Client: The target is a DUF2513 domain-containing protein from Pseudomonadota.

Target sequence: MDVIREIVLAVSVASEPVSSVDGISEEDFASHAQLLEEAGLIGAAILPPGKRIATDATIFRLTWAGHEFADSVRDPKVWAKTKQAAAVGGGFTIDLLKDLAKGLIKKQVEDLTGVKL

Starting minibinder: SSLSRREREDIKRYIESYMSYIRDDVPDDDDDSERLIRVFKSFLTKIFRRLPGAPDEDMKERYVRALSNGNPKTIRELKELVLDQLEELLRELD

The predicted pose of the binder on its target:
Amino acid sequence: MDVIREIVLAVSVASEPVSSVDGISEEDFASHAQLLEEAGLIGAAILPPGKRIATDATIFRLTWAGHEFADSVRDPKVWAKTKQAAAVGGGFTIDLLKDLAKGLIKKQVEDLTGVKL
Amino acid sequence: SSLSRREREDIKRYIESYMSYIRDDVPDDDDDSERLIRVFKSFLTKIFRRLPGAPDEDMKERYVRALSNGNPKTIRELKELVLDQLEELLRELD
Repeated sequence: MDVIREIVLAVSVASEPVSSVDGISEEDFASHAQLLEEAGLIGAAILPPGKRIATDATIFRLTWAGHEFADSVRDPKVWAKTKQAAAVGGGFTIDLLKDLAKGLIKKQVEDLTGVKL
Repeated sequence: SSLSRREREDIKRYIESYMSYIRDDVPDDDDDSERLIRVFKSFLTKIFRRLPGAPDEDMKERYVRALSNGNPKTIRELKELVLDQLEELLRELD
């Protein structure tokens, strides 16, 4: 889902908390922020808290893991391959997307340098 | 048009998350007081949408004006004023 990437990249370059992203509805922003926060990729205020459907969110920052994910998927070729690999599995979570993107970056570096990581 | 107990608790926890951000994530030596004020204004807008009654720009402006009236000389002082206003909001939800 491209919404996940767009939010994470927007937060990665923001100089202040992010409450919206152009082209993403308030409902999609809040629900995806909730998923990102549950996966440990962002620090945020989510309303309502907990496991109910979020209707509002403000994202304060990426966590360390969030920055790693943003760095991995910033390359649109890596992101396209990440989505393709997730589709083969028949479904995906943010954790799966994170693991796939990291693996694809590692493979890309190995292919370019000849060094096994 | 009153808040349920659950809705009131949800809003209180939402405010507490913002207070944690102010306390822990805004450095005391941050040099951008205008950003902090913009962030506070934006957060008040989100809170007031959830409270009973029509959105109240006058009430939002009173909370924002309290920051100027406190005459903060440093970002640390501004953070303290913002936290004081957020604690006032929590008390009003009790």

Consultant: Every structure and binding effect discussed here is computed rather than measured.

Client: What do Y14F and S17A do in the binder's first helix?

Consultant: They are expected to help, and this design becomes the current lead. F14 lies against target A45, I46 and L47, as the tyrosine did, and A17 stays against target A45. Each edit removes a hydroxyl, which may suit this nonpolar strand, but their effects can't be separated.

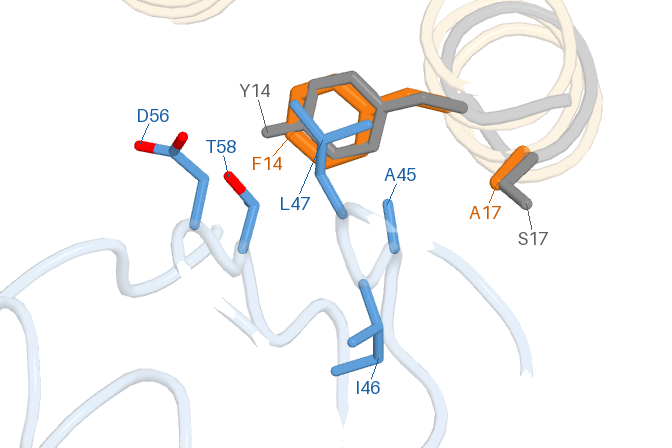
Y14F and S17A beside target A45, I46 and L47, with old side chains gray, new ones orange and target residues blue. Only one of the repeated predictions is pictured each time, with dashes for its possible hydrogen bonds; only those that persist from model to model count as bonds in the text.

Client: What about R50E, in the second helix?

Consultant: Predicted affinity rises, so E50 is carried forward. The glutamate still touches target L47, but gives up a hydrogen bond to target T55 and swaps a salt bridge with target D56 for a nearby like charge. That hardly explains a gain. The benefit may be indirect, since binder Y18 now reaches target A45 and T58, hydrogen bonding to the latter.

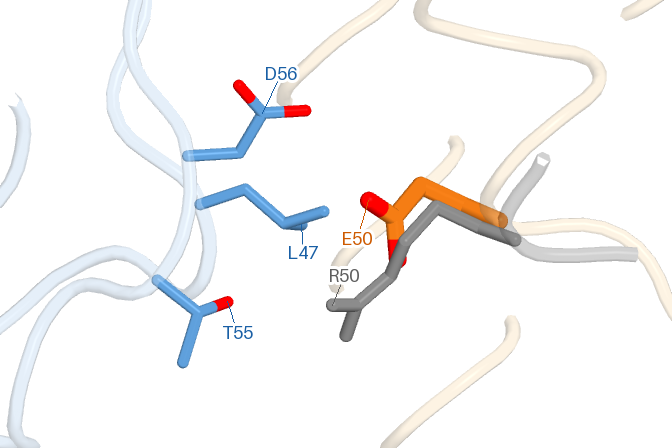
R50E with target L47, T55 and D56.

Client: And R35Q with K46T?

Consultant: This is a much poorer predicted binder. In the second helix, Q35 stays against target E16 and adds a hydrogen bond to the backbone of target S15. T46 touches target D56 but can't keep the lysine's salt bridge, and binder Y18 loses its new contacts. Removing positive charge beside target acids is a plausible cause.

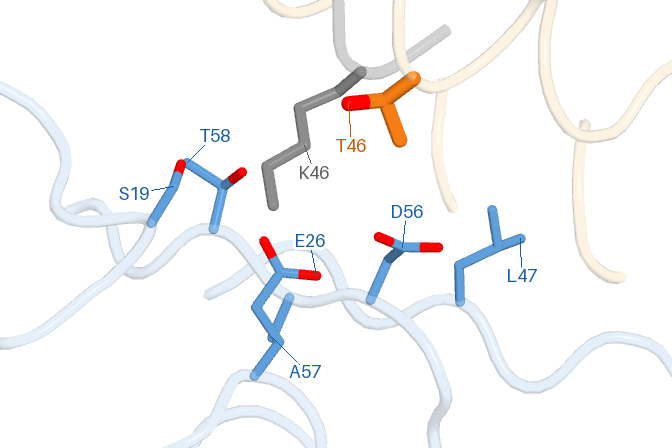
K46T near target S19, D56 and T58.

Client: How does D25Y with R38K fare?

Consultant: Predicted affinity falls sharply. In the current lead, binder D25 forms a salt bridge with target R61, and binder R38 with target E16. Tyrosine lacks the charge, while lysine keeps it with less reach. The variant can't be placed reliably, so its contacts are unknown.

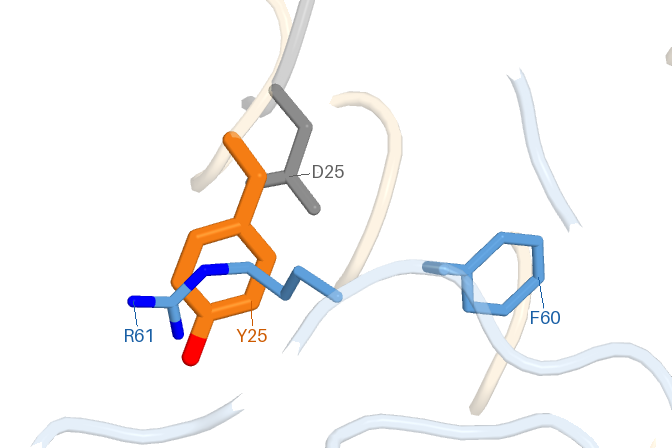
D25Y beside target F60 and R61.

Client: What happens with R6N and R35M?

Consultant: They are expected to hurt considerably. N6, early in the first helix, gives up the arginine's contact with target R52, and relieving that like-charge pairing brings no net benefit. M35 still meets target E16, though without a complementary charge. Binder Y18 also slips from target A45 and T58.

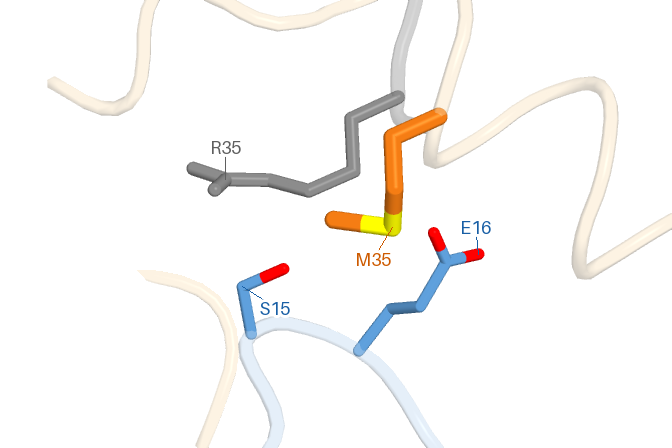
R35M near target S15 and E16.

Client: Suppose we take R35H and R38N?

Consultant: That gives a far poorer predicted binder, with no dependable pose. Both arginines attend target E16 in the current lead, R35 by direct contact and R38 through a salt bridge. Shorter, largely neutral replacements probably serve this acidic loop less well.

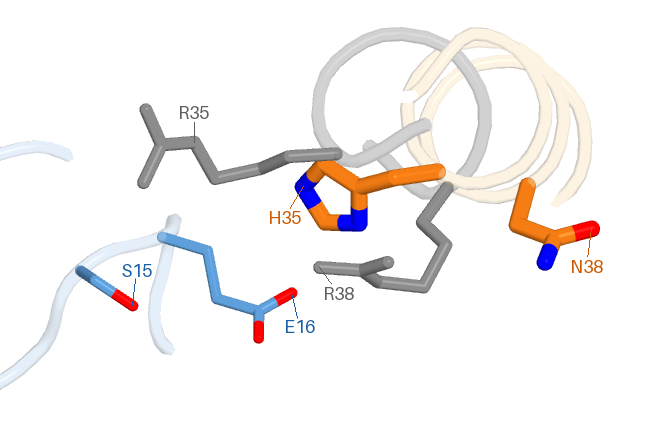
R35H and R38N with target S15 and E16.

Client: What of K12R with R13A?

Consultant: Predicted affinity is essentially unchanged, and the current lead stays. Neither lysine nor arginine at binder position 12 holds a lasting target contact, and position 13 only grazes target P49 before and after. Both seem peripheral in this pose.

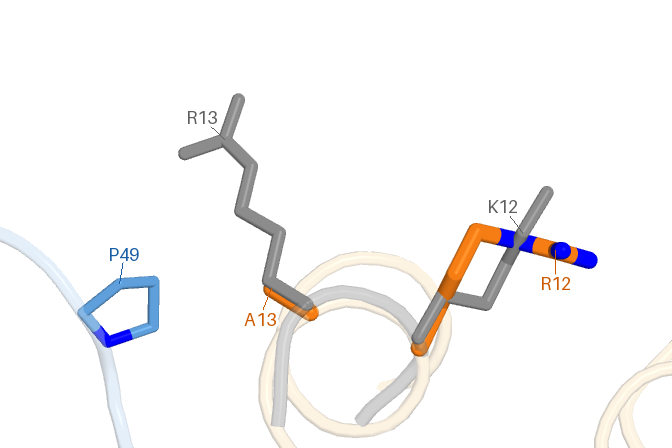
K12R and R13A with target P49.

Client: How about R35E and V39T?

Consultant: The pair is expected to hurt badly, and the model finds no convincing placement. In the current lead, binder R35 rests against target E16, and binder V39 against target E16 and P17. The edits would put an acid beside an acid and a hydroxyl into a nonpolar contact, either of which could be costly.

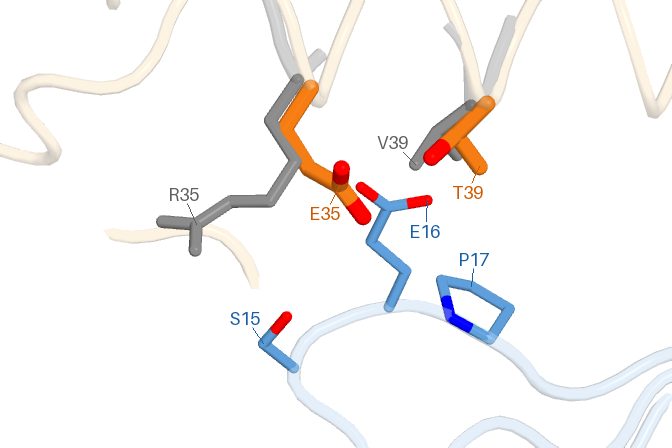
R35E and V39T, laid onto the earlier design's pose, with target S15, E16 and P17.

Client: And Y21W together with E50K?

Consultant: Predicted affinity falls. W21 keeps the tyrosine's contacts with target P17 and F60. K50 stays against target L47 and restores the salt bridge to target D56, yet binder Y18 loses target A45 and T58. As with arginine there, the bridge seems to bring no advantage, though the bulkier tryptophan could also be responsible.

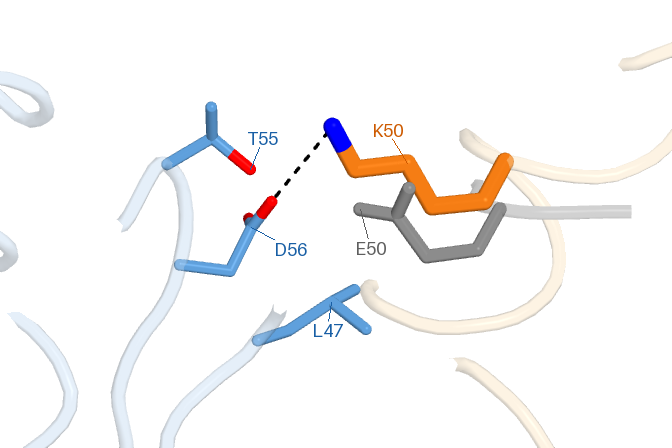
E50K with target L47, T55 and D56.

Client: What does R35M do alongside R49Q?

Consultant: The design is a much poorer predicted binder. M35 again touches target E16 without a charge. Binder R49, in the second helix, had a salt bridge to target E26, whereas Q49 merely brushes target D56. Binder Y18 lets go of target A45 and T58 here too. Either lost arginine might matter.

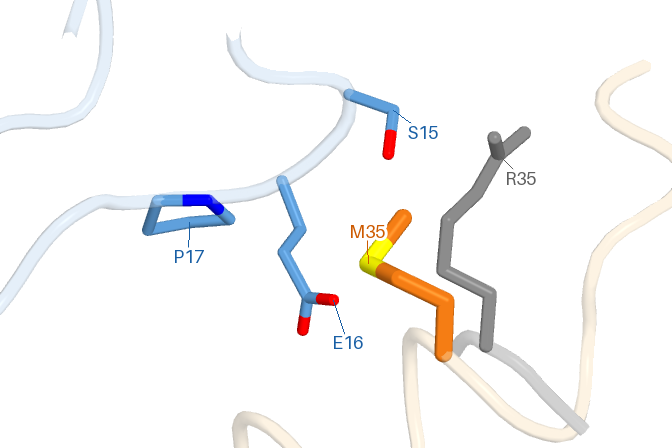
R35M beside target S15, E16 and P17.

Client: What comes of D10F and F14W?

Consultant: Predicted affinity falls steeply, and no trustworthy pose emerges. In the current lead, binder D10 lies against target P48 and P49 and pairs with target R52, while binder F14 covers target A45, I46, L47 and D56. Phenylalanine can't form that salt bridge, and the larger side chains may crowd the strand and loop.

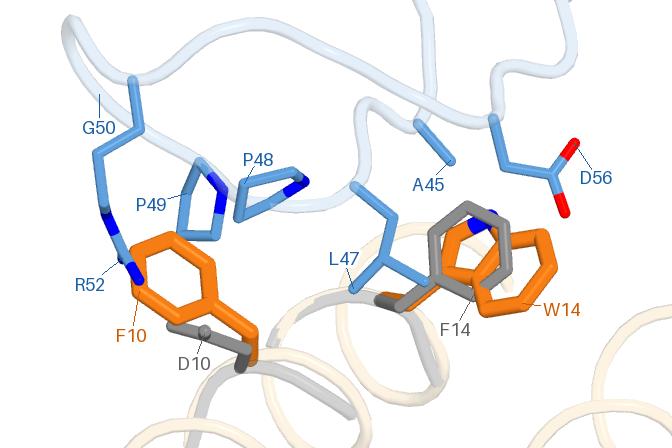
D10F and F14W, laid onto the earlier design's pose, with target A45, L47, P48, P49 and R52.

Client: And R35G with V64A?

Consultant: These are expected to hurt a great deal. G35 scarcely reaches target E16, and binder D32 now sits near that like-charged residue. Glycine also tends to destabilize helices. Position 64, in the binder's third helix, has no consistent target contact either way, so any effect there would probably act through the fold.

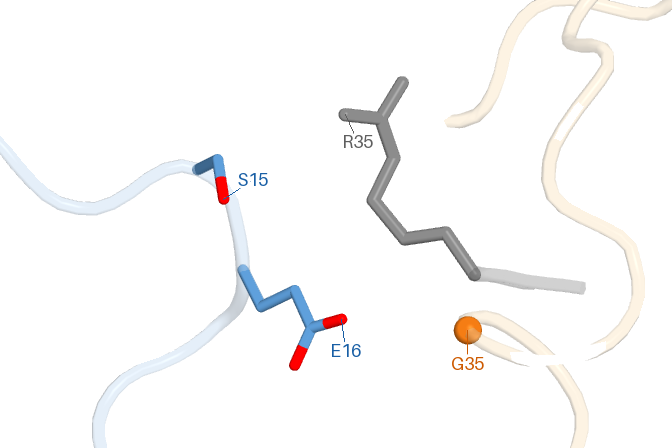
R35G near target S15 and E16.

Client: Where do R6Y and K46L leave us?

Consultant: With a far poorer predicted binder. Y6 gives up the contact with target R52. L46 loses the salt bridge to target D56 and only skims target T58, while binder Y18 loses target A45 and T58. Like threonine earlier, leucine offers no charge to the aspartate, although both came with another edit.

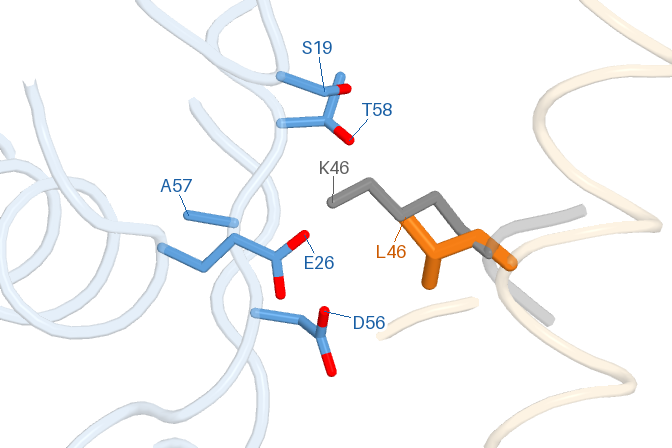
K46L with target S19, D56 and T58.

Client: What about A17V and E50L?

Consultant: They are expected to hurt. V17 keeps alanine's contact with target A45, and L50 stays against target L47 while removing the like charge near target D56. Binder Y18, however, loses target A45 and T58, as it does with each alternative to E50. Valine's branching close to the backbone may also sit poorly in the helix.

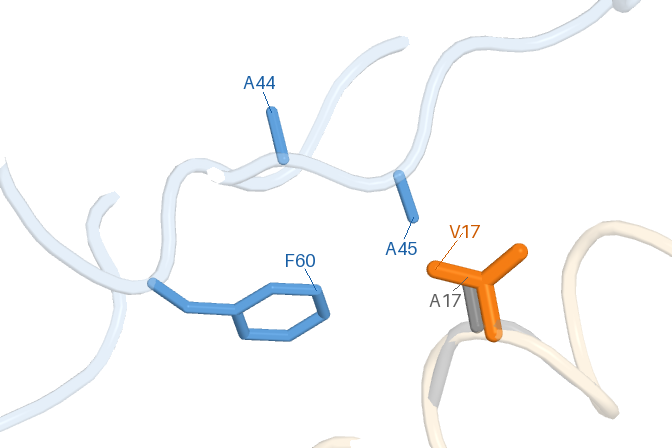
A17V beside target A44, A45 and F60.

Client: How do D10V and I11L turn out?

Consultant: Predicted affinity falls a long way, and the pose shifts. V10 retains target P48 but loses target P49 and the salt bridge to target R52. L11 brushes target L47, as isoleucine did, and now target I53. Binder E50 also meets target I53, while binder Y18 loses target A45 and its hydrogen bond to target T58. Removing the acid may have loosened this end of the helix.

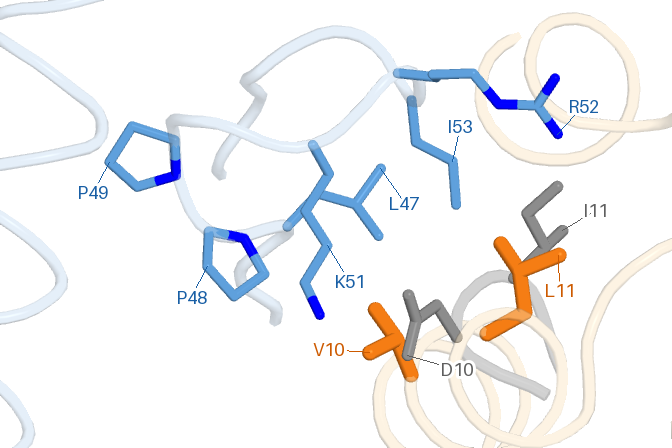
D10V and I11L with target L47, P48, P49, R52 and I53.

Client: And A17S with Y18F?

Consultant: That makes a much poorer predicted binder. S17 still touches target A45. F18 keeps target F60 but loses target A45 and T58, having no hydroxyl for the hydrogen bond, and binder F43 comes away from target P17 and F60. Both the missing hydroxyl at 18 and the added one at 17 may contribute.

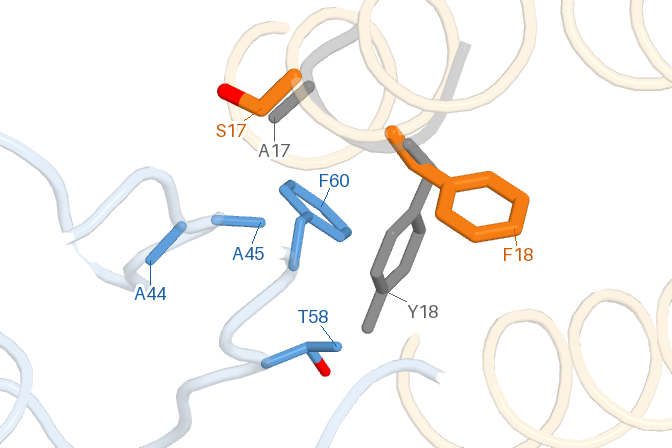
A17S and Y18F with target A44, A45, T58 and F60.

Client: What happens with I11L and A17L?

Consultant: Predicted affinity rises, and this becomes the current lead. The pose shifts, and L11 rests against target P49, where isoleucine only grazed target L47. L17 trades target A45 for target G43, A44 and F60, plausibly covering more nonpolar surface. Binder E7 meets target P49 and takes over the salt bridge to target R52 from binder D10, which now hydrogen bonds to the backbone of target G50. Binder R6 escapes the like charge of target R52, while binder Y18 loses target A45. Neither leucine can be credited alone.

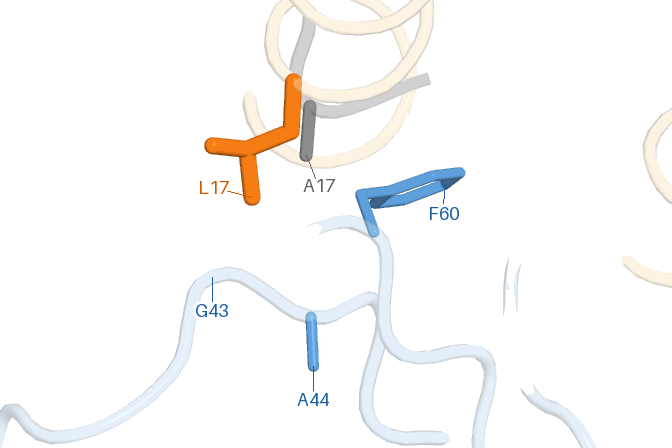
A17L with target G43, A44 and F60, the old binder laid onto the new pose.

Client: What about F14Y with R35E?

Consultant: They are expected to hurt severely, leaving no credible pose. In the current lead, binder F14 lies across target A45, I46 and L47, and binder R35 against target E16. The edits return a hydroxyl to the nonpolar strand and again confront an acid with an acid, so either could account for the decline.

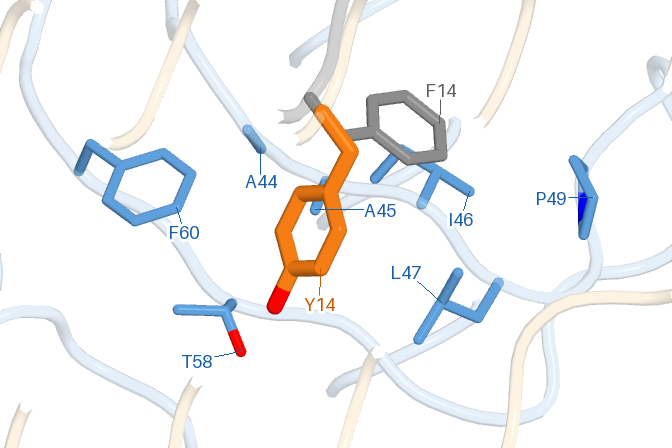
F14Y, laid onto the earlier design's pose, with target A45, I46 and L47.

Client: Which design is best overall?

Consultant: The one carrying I11L, Y14F, S17L and R50E. It is a far better predicted binder than the start, with a confidently modelled interface.

Final sequence: SSLSRREREDLKRFIELYMSYIRDDVPDDDDDSERLIRVFKSFLTKIFRELPGAPDEDMKERYVRALSNGNPKTIRELKELVLDQLEELLRELD

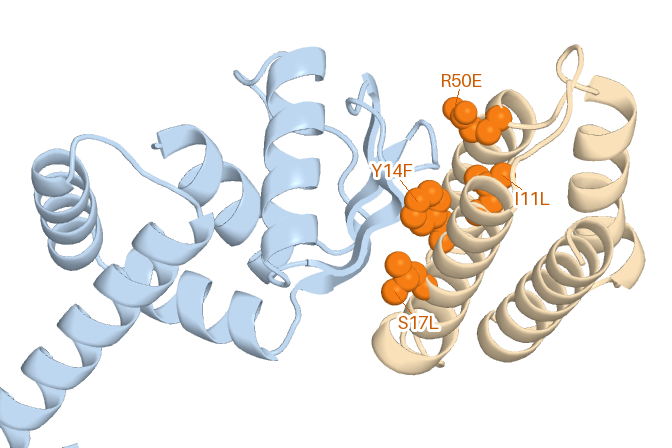
The final complex, with the target pale blue, the binder pale orange and side chains that differ from the start as orange spheres.

Client: So what does this target want from a binder?

Consultant: The predictions favor a nonpolar center. Binder F14 covers the target's A45 to L47 strand, L11 meets target P49, and L17 reaches target G43, A44 and F60. Binder Y18, Y21 and F43 also gather around target F60, while binder Y21 and V39 meet target P17.

Around that center, they favor complementary charges: binder R35 and R38 by target E16, binder K46 by target D56, binder D24 and D25 by target R61, and binder E7 by target R52. Binder D10 bonds to the target loop's backbone, and binder R13, dispensable earlier, pairs with target E37 in the final pose. Position 50 is the exception, preferring glutamate, which ends up against target L47, P48 and P49.

They disfavor replacing binder R35 or K46, putting nonpolar residues at 10, adding bulk or a hydroxyl at 14, and restoring positive charge at 50. Apart from R50E, all these edits came in pairs, so the advice on any single position remains an inference.